The starting design was an 85-residue helical minibinder that lay against Immunity protein 53 from Bradyrhizobium, meeting it mainly through its own second and fourth helices. All structures and outcomes described here were computed rather than measured, with the effect of each mutation deduced from how a structure prediction model rated the interface.

Target sequence: MGYADADPPYKLQDVGDVLERLERWYAAQCNGDWEHTYGITIETLDNPGWNFKVELRDTYLSGRTFEEVAEPQSSDHRKFFHCRVKDDVFAGACPPDRLGEVISIFLRGAETRSAEQIEKLAR

Starting binder sequence: QSIAERAEEQLEQIKALREKATGKKRELLQLLENVRAQALARGASDSYLSKLVKLMDEMKKKYKGMGEADIKKFAKEFMKIYKSQ

Co-folded model of the target and the binder:
């Protein structure tokens, strides 16, 4: 990313867009059943940082492979970044200023699965 | 009424139909619901939203008689729209 000499790295628009996109994704999964058993968790970590989890069971994403995103481990516990799906849960962990990026990775993965399913129906 | 407002109203209609649908019809409606919801959230162009609205309008006209061939045809059109964003 080459933002060093221009505007701030990201405008609030990117964060706001991501939040509304997550809200609408969540609302689209609510069917009177899923939201009473499963959901989304956002919590802080002692690193410091964020943990972001989405339970995929009983959604169109259940059983799907997401590309794992991981930055190399560092002895500096403040420099971690990892997203993956395990046991039908999307889980991301990140430093304090990267939660929007984790959410964006989830939403992009969900869009990729949507594109694959549309193509399958079109065959 | 703006295209975004029409798209928003249609989202509720898509959800209602999806709740009663089964099989491939339900799968198609779920995908339309999710793609529409994301397009609205990111402020997609009027041109893109208009294409999504028109697709759903066409689907509603054939809804009761919609068979597998119709689902495939609508999915092909949906994919073209999706790739055009």
């Amino acid at each position: 990313m080459g933002y060093a000499d221009a505007d701030p790295p990201y405008k609030l628009q990117d964060v706001g867009d991501v939040l509304e996109r997550l809200e609408r994704w969540y609302a689209a999964q609510c069917n009177g059943d899923w939201e009473h058993t499963y959901g989304i968790t956002i919590e802080t970590l002692d690193n410091p940082g964020w943990n972001f989890k989405v339970e995929l069971r009983d959604t169109y994403l259940s059983g799907r492979t997401f590309e794992e995103v991981a930055e190399p481990q560092s002895s500096d516990h403040r420099k971690f970044f990892h997203c993956r799906v395990k046991d039908d849960v999307f889980a991301g962990a990140c430093p304090p200023d990267r939660l929007g990026e984790v959410i964006s990775i989830f939403l992009r993965g969900a869009e990729t699965r949507s594109a694959e399913q549309i193509e399958k129906l079109a065959r | 009424q703006s295209i975004a407002e029409r798209a928003e109203e249609q989202l509720e209609q898509i959800k209602a139909l999806r709740e009663k649908a089964t099989g491939k019809k339900r799968e198609l409606l779920q995908l339309l619901e999710n793609v529409r919801a994301q397009a609205l959230a990111r402020g997609a162009s009027d041109s893109y939203l208009s294409k999504l609205v028109k697709l759903m309008d066409e689907m509603k006209k054939k809804y009761k008689g919609m068979g597998e061939a119709d689902i495939k045809k609508f999915a092909k059109e949906f994919m073209k729209i999706y790739k055009s964003q």

The binder covered two patches. At the more polar one, its Glu8 formed a salt bridge with target Arg24, its Asn34 and Gln38 hydrogen-bonded to target Gln29 and Arg21 respectively, and its Ala41 sat against target Glu20, Arg21 and Arg24. Binder Lys15 bonded to the target backbone at Ala27 and Cys30. The other patch lay along the target's C-terminal helix, where Ile118 met binder Leu31, Phe78, Met79 and Tyr82, and Ala122 met binder Lys72, Ala75 and Lys76. This design was the initial template, meaning the best design so far, from which each variant was made and against which it was judged.

The first variant, p.Lys72Leu with p.Tyr82His, was disfavored by the calculation. In binder helix 4, Tyr82 had hydrogen-bonded to target Glu111 and rested on Ala115 and Ile118, whereas the shorter histidine found no lasting partner. Leu72 still touched target Ala122 but no longer Arg123. New hydrogen bonds from helix 2 to the target backbone apparently did not compensate.

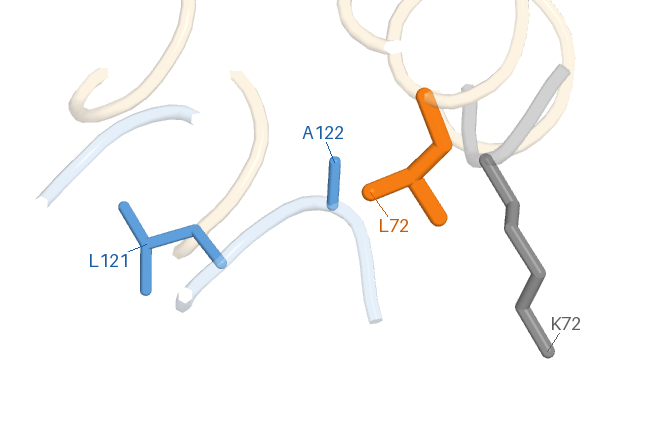
The mutation p.Lys72Leu beside target Leu121 and Ala122, with the old binder laid onto the new pose, the old side chain gray, the new one orange and target residues blue. Each close-up shows one of several predicted models, with close polar atoms joined by dashes; the text goes by what most predictions agree on, which may be fewer bonds.

With p.Ala41His and p.Arg42Val in helix 2, the modelled interface deteriorated sharply. His41 kept only target Arg21 among the alanine's neighbors, and Val42 lost the arginine's glancing contact with target Arg21 and Glu111. Binder Asn34 and Gln38 also lost hydrogen bonding, which suggested that a ring at position 41 might keep the helix from seating closely, though either mutation could have contributed.

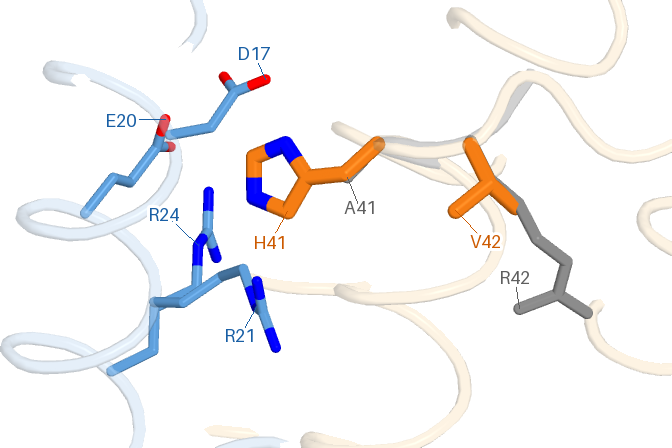
The mutations p.Ala41His and p.Arg42Val near target Asp17, Glu20, Arg21 and Arg24, with the old binder laid onto the new pose.

Combining p.Glu8Asp and p.Ala41Glu gave a large predicted loss. Asp8 in helix 1, a methylene shorter than glutamate, no longer reached target Arg24. Glu41 formed its own salt bridge with that arginine, but brought negative charge close to target Asp17 and Glu20, while binder Gln38 parted from target Arg21. An acid probably fitted poorly among such mixed charges.

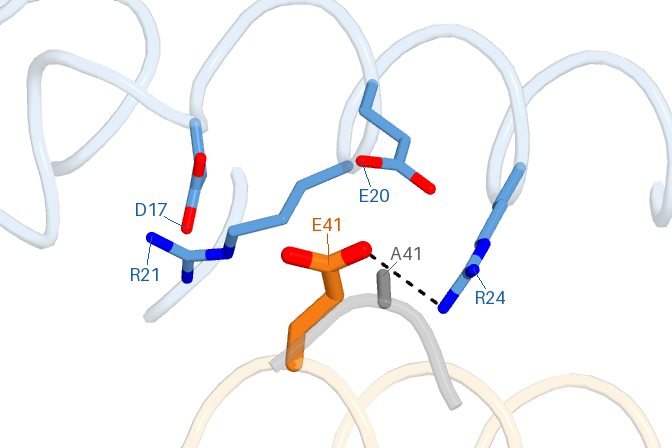
The mutation p.Ala41Glu among target Asp17, Glu20, Arg21 and Arg24.

The calculation strongly disfavored p.Ala41Gln with p.Phe78Tyr. Gln41 hydrogen-bonded to the backbone of target Arg21 but gave up packing against Glu20 and Arg24, and binder Gln38 lost its own bond to that backbone. In helix 4, Tyr78 retained target Ile118 and added Ala115. Both side chains had grown, and the additions may have disturbed more than they supplied.

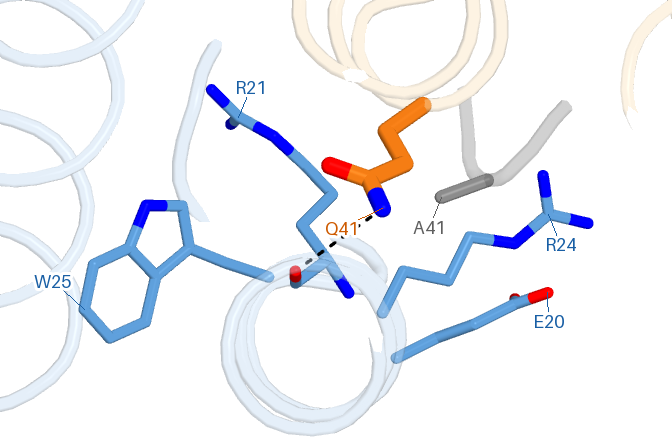
The mutation p.Ala41Gln with target Glu20, Arg21, Arg24 and Trp25.

A variant carrying p.Glu8Phe and p.Gln38Leu was also heavily disfavored. Phe8 lay against target Arg24, and Leu38 in helix 2 against target Arg21 and Glu111, but the original salt bridge and hydrogen bonds were gone. Nonpolar contact seemed a poor substitute for polar pairing with these arginines.

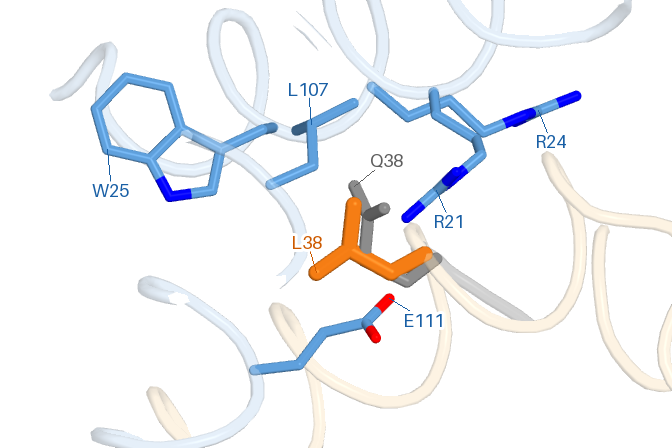
The mutation p.Gln38Leu with target Arg21, Arg24, Trp25, Leu107 and Glu111.

Introducing p.Lys72Glu and p.Lys76Asp caused the modelled interface to deteriorate greatly. Both helix 4 lysines had rested on target Ala122; now Glu72 touched only target Arg123, and Asp76 merely grazed Ala122. Lysine offers a long hydrocarbon stem as well as a positive charge, and losing either property could have mattered at the end of the target chain.

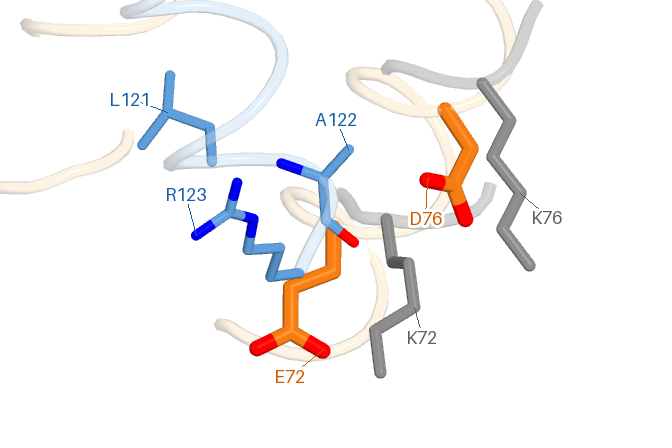
The mutations p.Lys72Glu and p.Lys76Asp beside target Leu121, Ala122 and Arg123.

The helix 2 pair p.Asn34Met and p.Gln38Tyr produced a predicted loss. Met34 spread over target Trp25, Ala28 and Tyr60 but lacked the asparagine's hydrogen bond to Gln29. Tyr38 lay against target Arg21 and Glu111 without the glutamine's hydrogen bonds. Broader packing again appeared not to repay the loss of polar interactions.

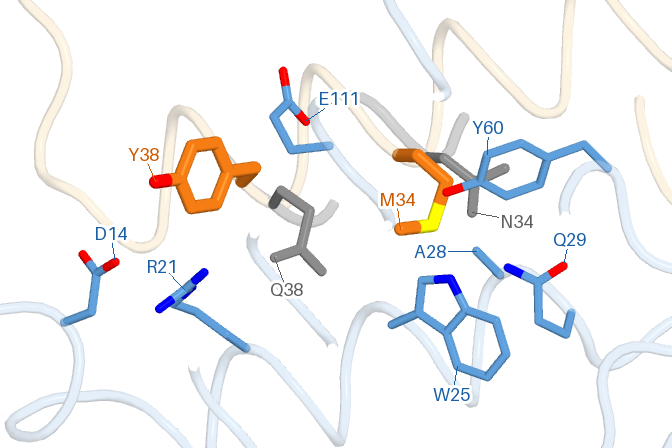
The mutations p.Asn34Met and p.Gln38Tyr with target residues including Arg21, Trp25, Ala28, Gln29, Tyr60 and Glu111.

Together, p.Glu27Phe and p.Phe78Val were strongly disfavored. Phe27 in helix 2 extended the glutamate's contact with target Leu121 to Tyr60 and Gln117. Val78 still met target Ile118, although binder Tyr82 no longer did. The contacts did not readily explain so large a loss, but short, beta-branched valine is generally a poor helix former.

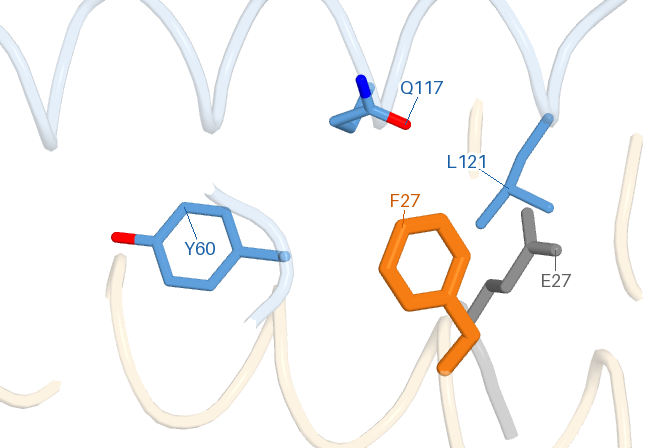
The mutation p.Glu27Phe beside target Tyr60, Gln117 and Leu121.

On its own, p.Gln38His made the modelled interface deteriorate. Histidine kept a hydrogen bond to the side chain of target Arg21 and touched Glu111, but lost the bond to the Arg21 backbone. Binder Ala41 also slipped from target Arg24. The rigid ring may have been unable to match the geometry of the flexible amide.

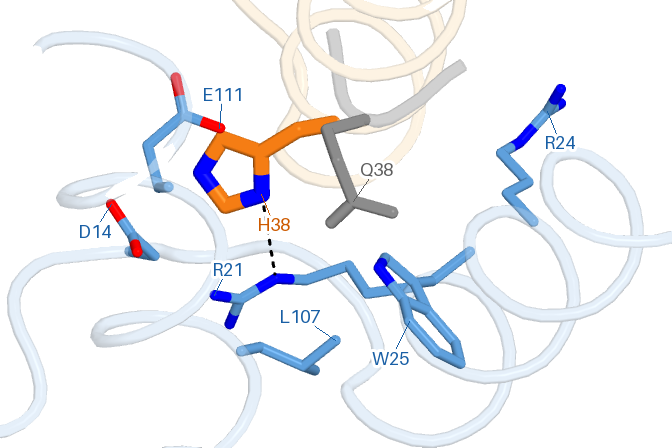
The mutation p.Gln38His with target Asp14, Arg21, Arg24, Trp25, Leu107 and Glu111.

For p.Ala37Thr with p.Ala41Asn, the predicted loss was severe. Both helix 2 alanines had lain against target Arg24, but the variant could not be placed reliably on the target, so its contacts were unknown. The result was consistent with a need for small side chains on this face of the helix.

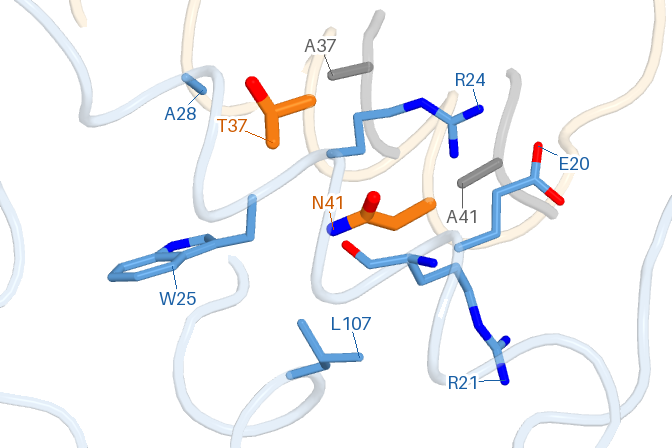
The mutations p.Ala37Thr and p.Ala41Asn with target Glu20, Arg21, Arg24, Trp25, Ala28 and Leu107.

The variant combining p.Glu8Gln and p.Lys72Ala was disfavored. Gln8 held target Arg24 by a hydrogen bond in place of the salt bridge, and Ala72 only brushed the end of the target chain, where lysine had rested on Ala122 and Arg123. Lost charge, lost reach or both could have been responsible.

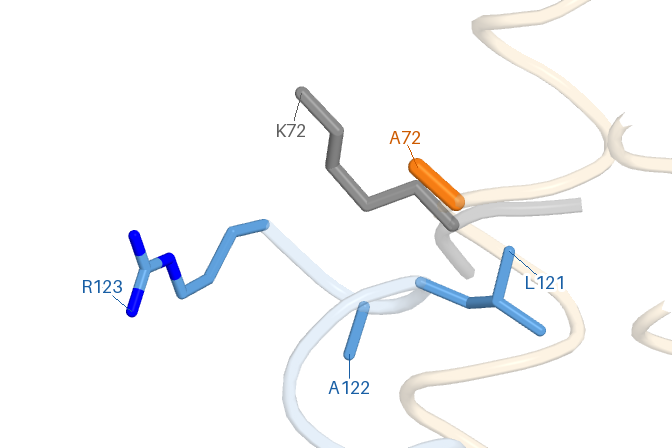
The mutation p.Lys72Ala near target Leu121, Ala122 and Arg123.

With p.Phe78Leu alone, the modelled interface improved. Leucine met target Ile118 as phenylalanine had, and the differences arose around it. Binder Leu31 reached target Leu121, binder Gln30 bonded to the backbone of target Ala28, and binder Asn34 switched from target Gln29 to Ser114. Binder Tyr82, however, lost target Ile118 and its bond to the Glu111 backbone. Leucine, compact and well suited to helices, may have let the neighboring helices settle more closely. This variant became the template.

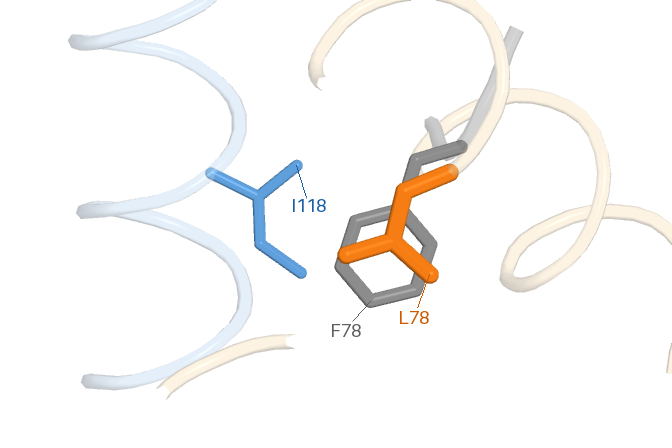
The mutation p.Phe78Leu beside target Ile118.

On that template, p.Arg42Gln brought a large predicted loss. Arg42 in helix 2 had formed a salt bridge with target Glu111 while lying against the like-charged target Arg21. Glutamine preserved the Arg21 contact and removed the repulsion, but forfeited the bridge, which by inference was worth more than the repulsion cost.

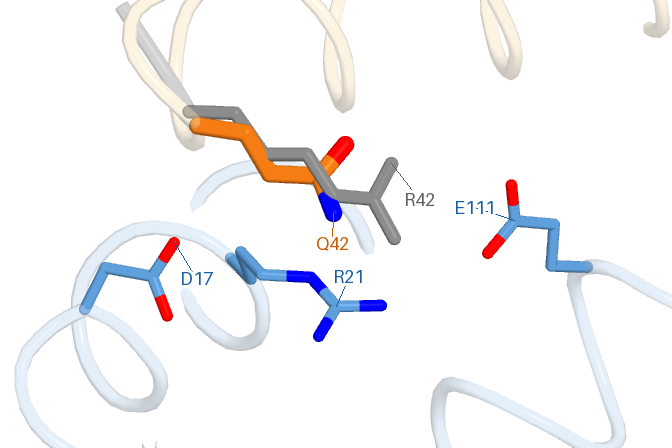
The mutation p.Arg42Gln with target Asp17, Arg21 and Glu111.

Pairing p.Lys15Glu with p.Lys72Arg was strongly disfavored by the calculation. Lys15 in helix 1 had donated a hydrogen bond to the backbone of target Ala27, which a carboxylate cannot do, and Glu15 made no persistent contact. Arg72 added target Ala122 to its contact with Arg123, but binder Leu31 and Asn34 lost target Leu121 and Ser114 respectively. The charge reversal was a plausible cause, though it was not tested alone.

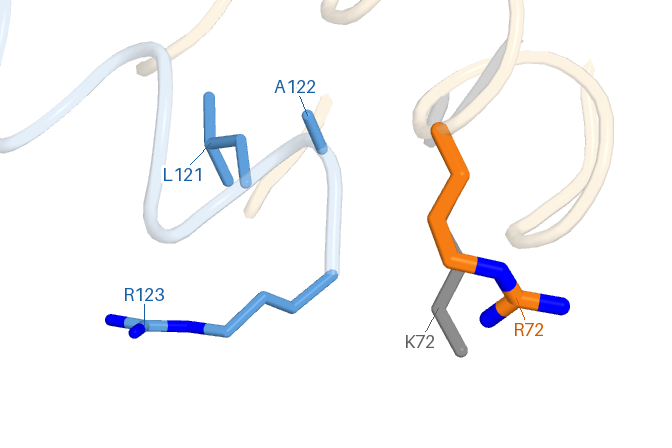
The mutation p.Lys72Arg beside target Leu121, Ala122 and Arg123.

After p.Lys24Asn in helix 2, the modelled interface deteriorated. Both the old and new side chains touched target Leu121, and binder Glu27 now did too, while binder Arg42 lost its packing against target Arg21. These small shifts offered no clear explanation.

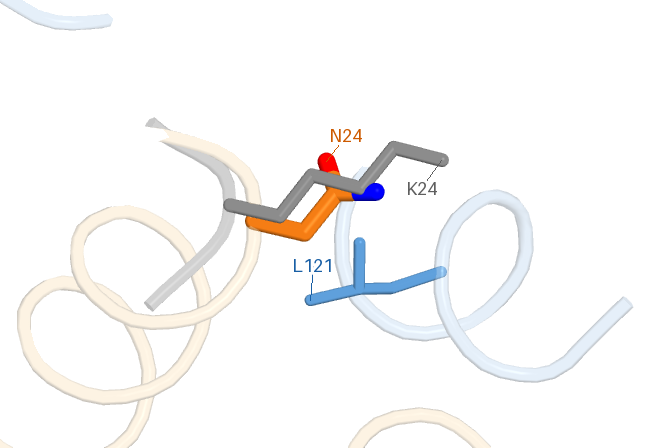
The mutation p.Lys24Asn next to target Leu121.

The combination of p.Glu33Leu and p.Lys76Arg yielded a predicted gain. Arg76 in helix 4 kept the lysine's packing against target Ala122 and added a hydrogen bond to its backbone, as suits a donor near the free carbonyls at a helix end. Leu33 in helix 2 only skimmed target Ala28, where glutamate had rested. Binder Lys15 regained the backbone of target Cys30, and binder Gln30 and Asn34 bonded to target Gln29, while binder Gln38 and Tyr82 lost bonds to the target's Arg21 backbone and Glu111 respectively. Neither mutation could be credited separately, and both passed into the template alongside Leu78.

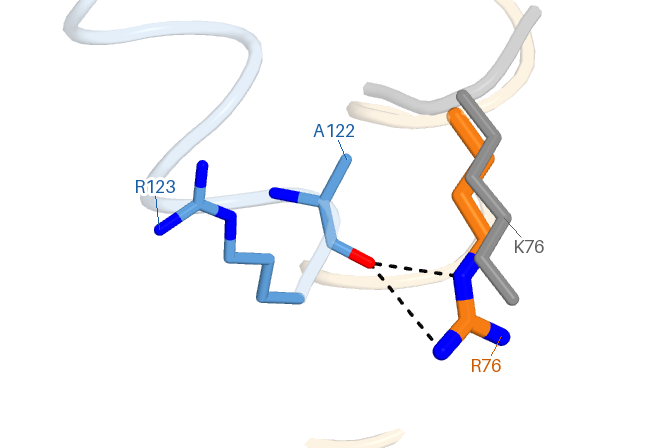
The mutation p.Lys76Arg with target Ala122 and Arg123.

The mutation p.Leu78Trp was heavily disfavored. Tryptophan still touched target Ile118, but the binder shifted on the target. Helix 1 gained contacts with target Asn31 and Asp33, while its Glu8 lost the bridge to target Arg24 and its Lys15 let go of target Ala27 and Cys30. The bulky indole probably could not fit without displacing distant parts of the interface, and the template kept its leucine.

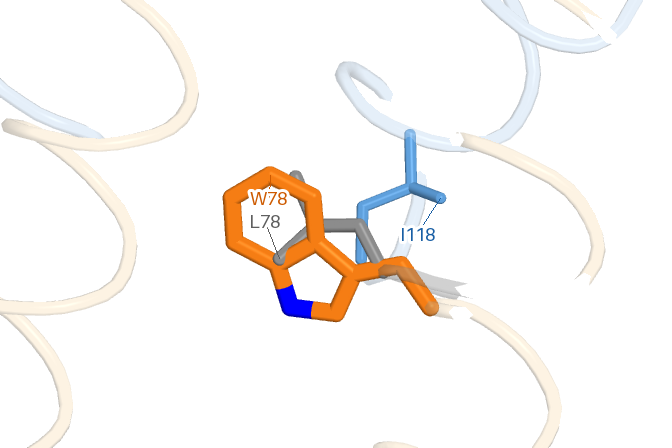
The mutation p.Leu78Trp beside target Ile118, with the old binder laid onto the new pose.

The best design overall thus carried p.Glu33Leu, p.Lys76Arg and p.Phe78Leu. The calculation favored it greatly over the starting design, and its interface was predicted with confidence.

Final binder sequence: QSIAERAEEQLEQIKALREKATGKKRELLQLLLNVRAQALARGASDSYLSKLVKLMDEMKKKYKGMGEADIKKFARELMKIYKSQ

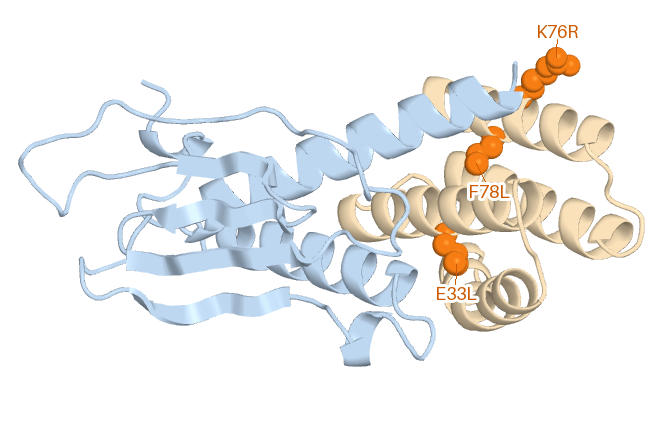
The whole final complex, with the target pale blue, the binder pale orange and the side chains that differ from the start as orange spheres.

Against the target's C-terminal helix, the predictions favored a largely nonpolar surface built from binder Leu28, Leu31, Ala75, Leu78, Met79 and Tyr82. Position 78 did best with leucine: phenylalanine was less favored and tryptophan much less, while valine and tyrosine appeared only in strongly disfavored pairs. At the end of that helix, the preferred designs had long, positive side chains, binder Lys72 and Arg76, the latter introduced together with Leu33.

At the polar patch, the predictions favored binder Glu8 opposite target Arg24, binder Arg42 opposite target Glu111, and binder Lys15 as a donor to the target backbone, with amides at binder positions 34 and 38 and alanines at 37 and 41. Many of these preferences rested on paired mutations, including every test of position 41. With that caution, the predictions argued against enlarging those alanines, putting acids at binder positions 15, 72 or 76, and trading salt bridges or hydrogen bonds for extra nonpolar contact.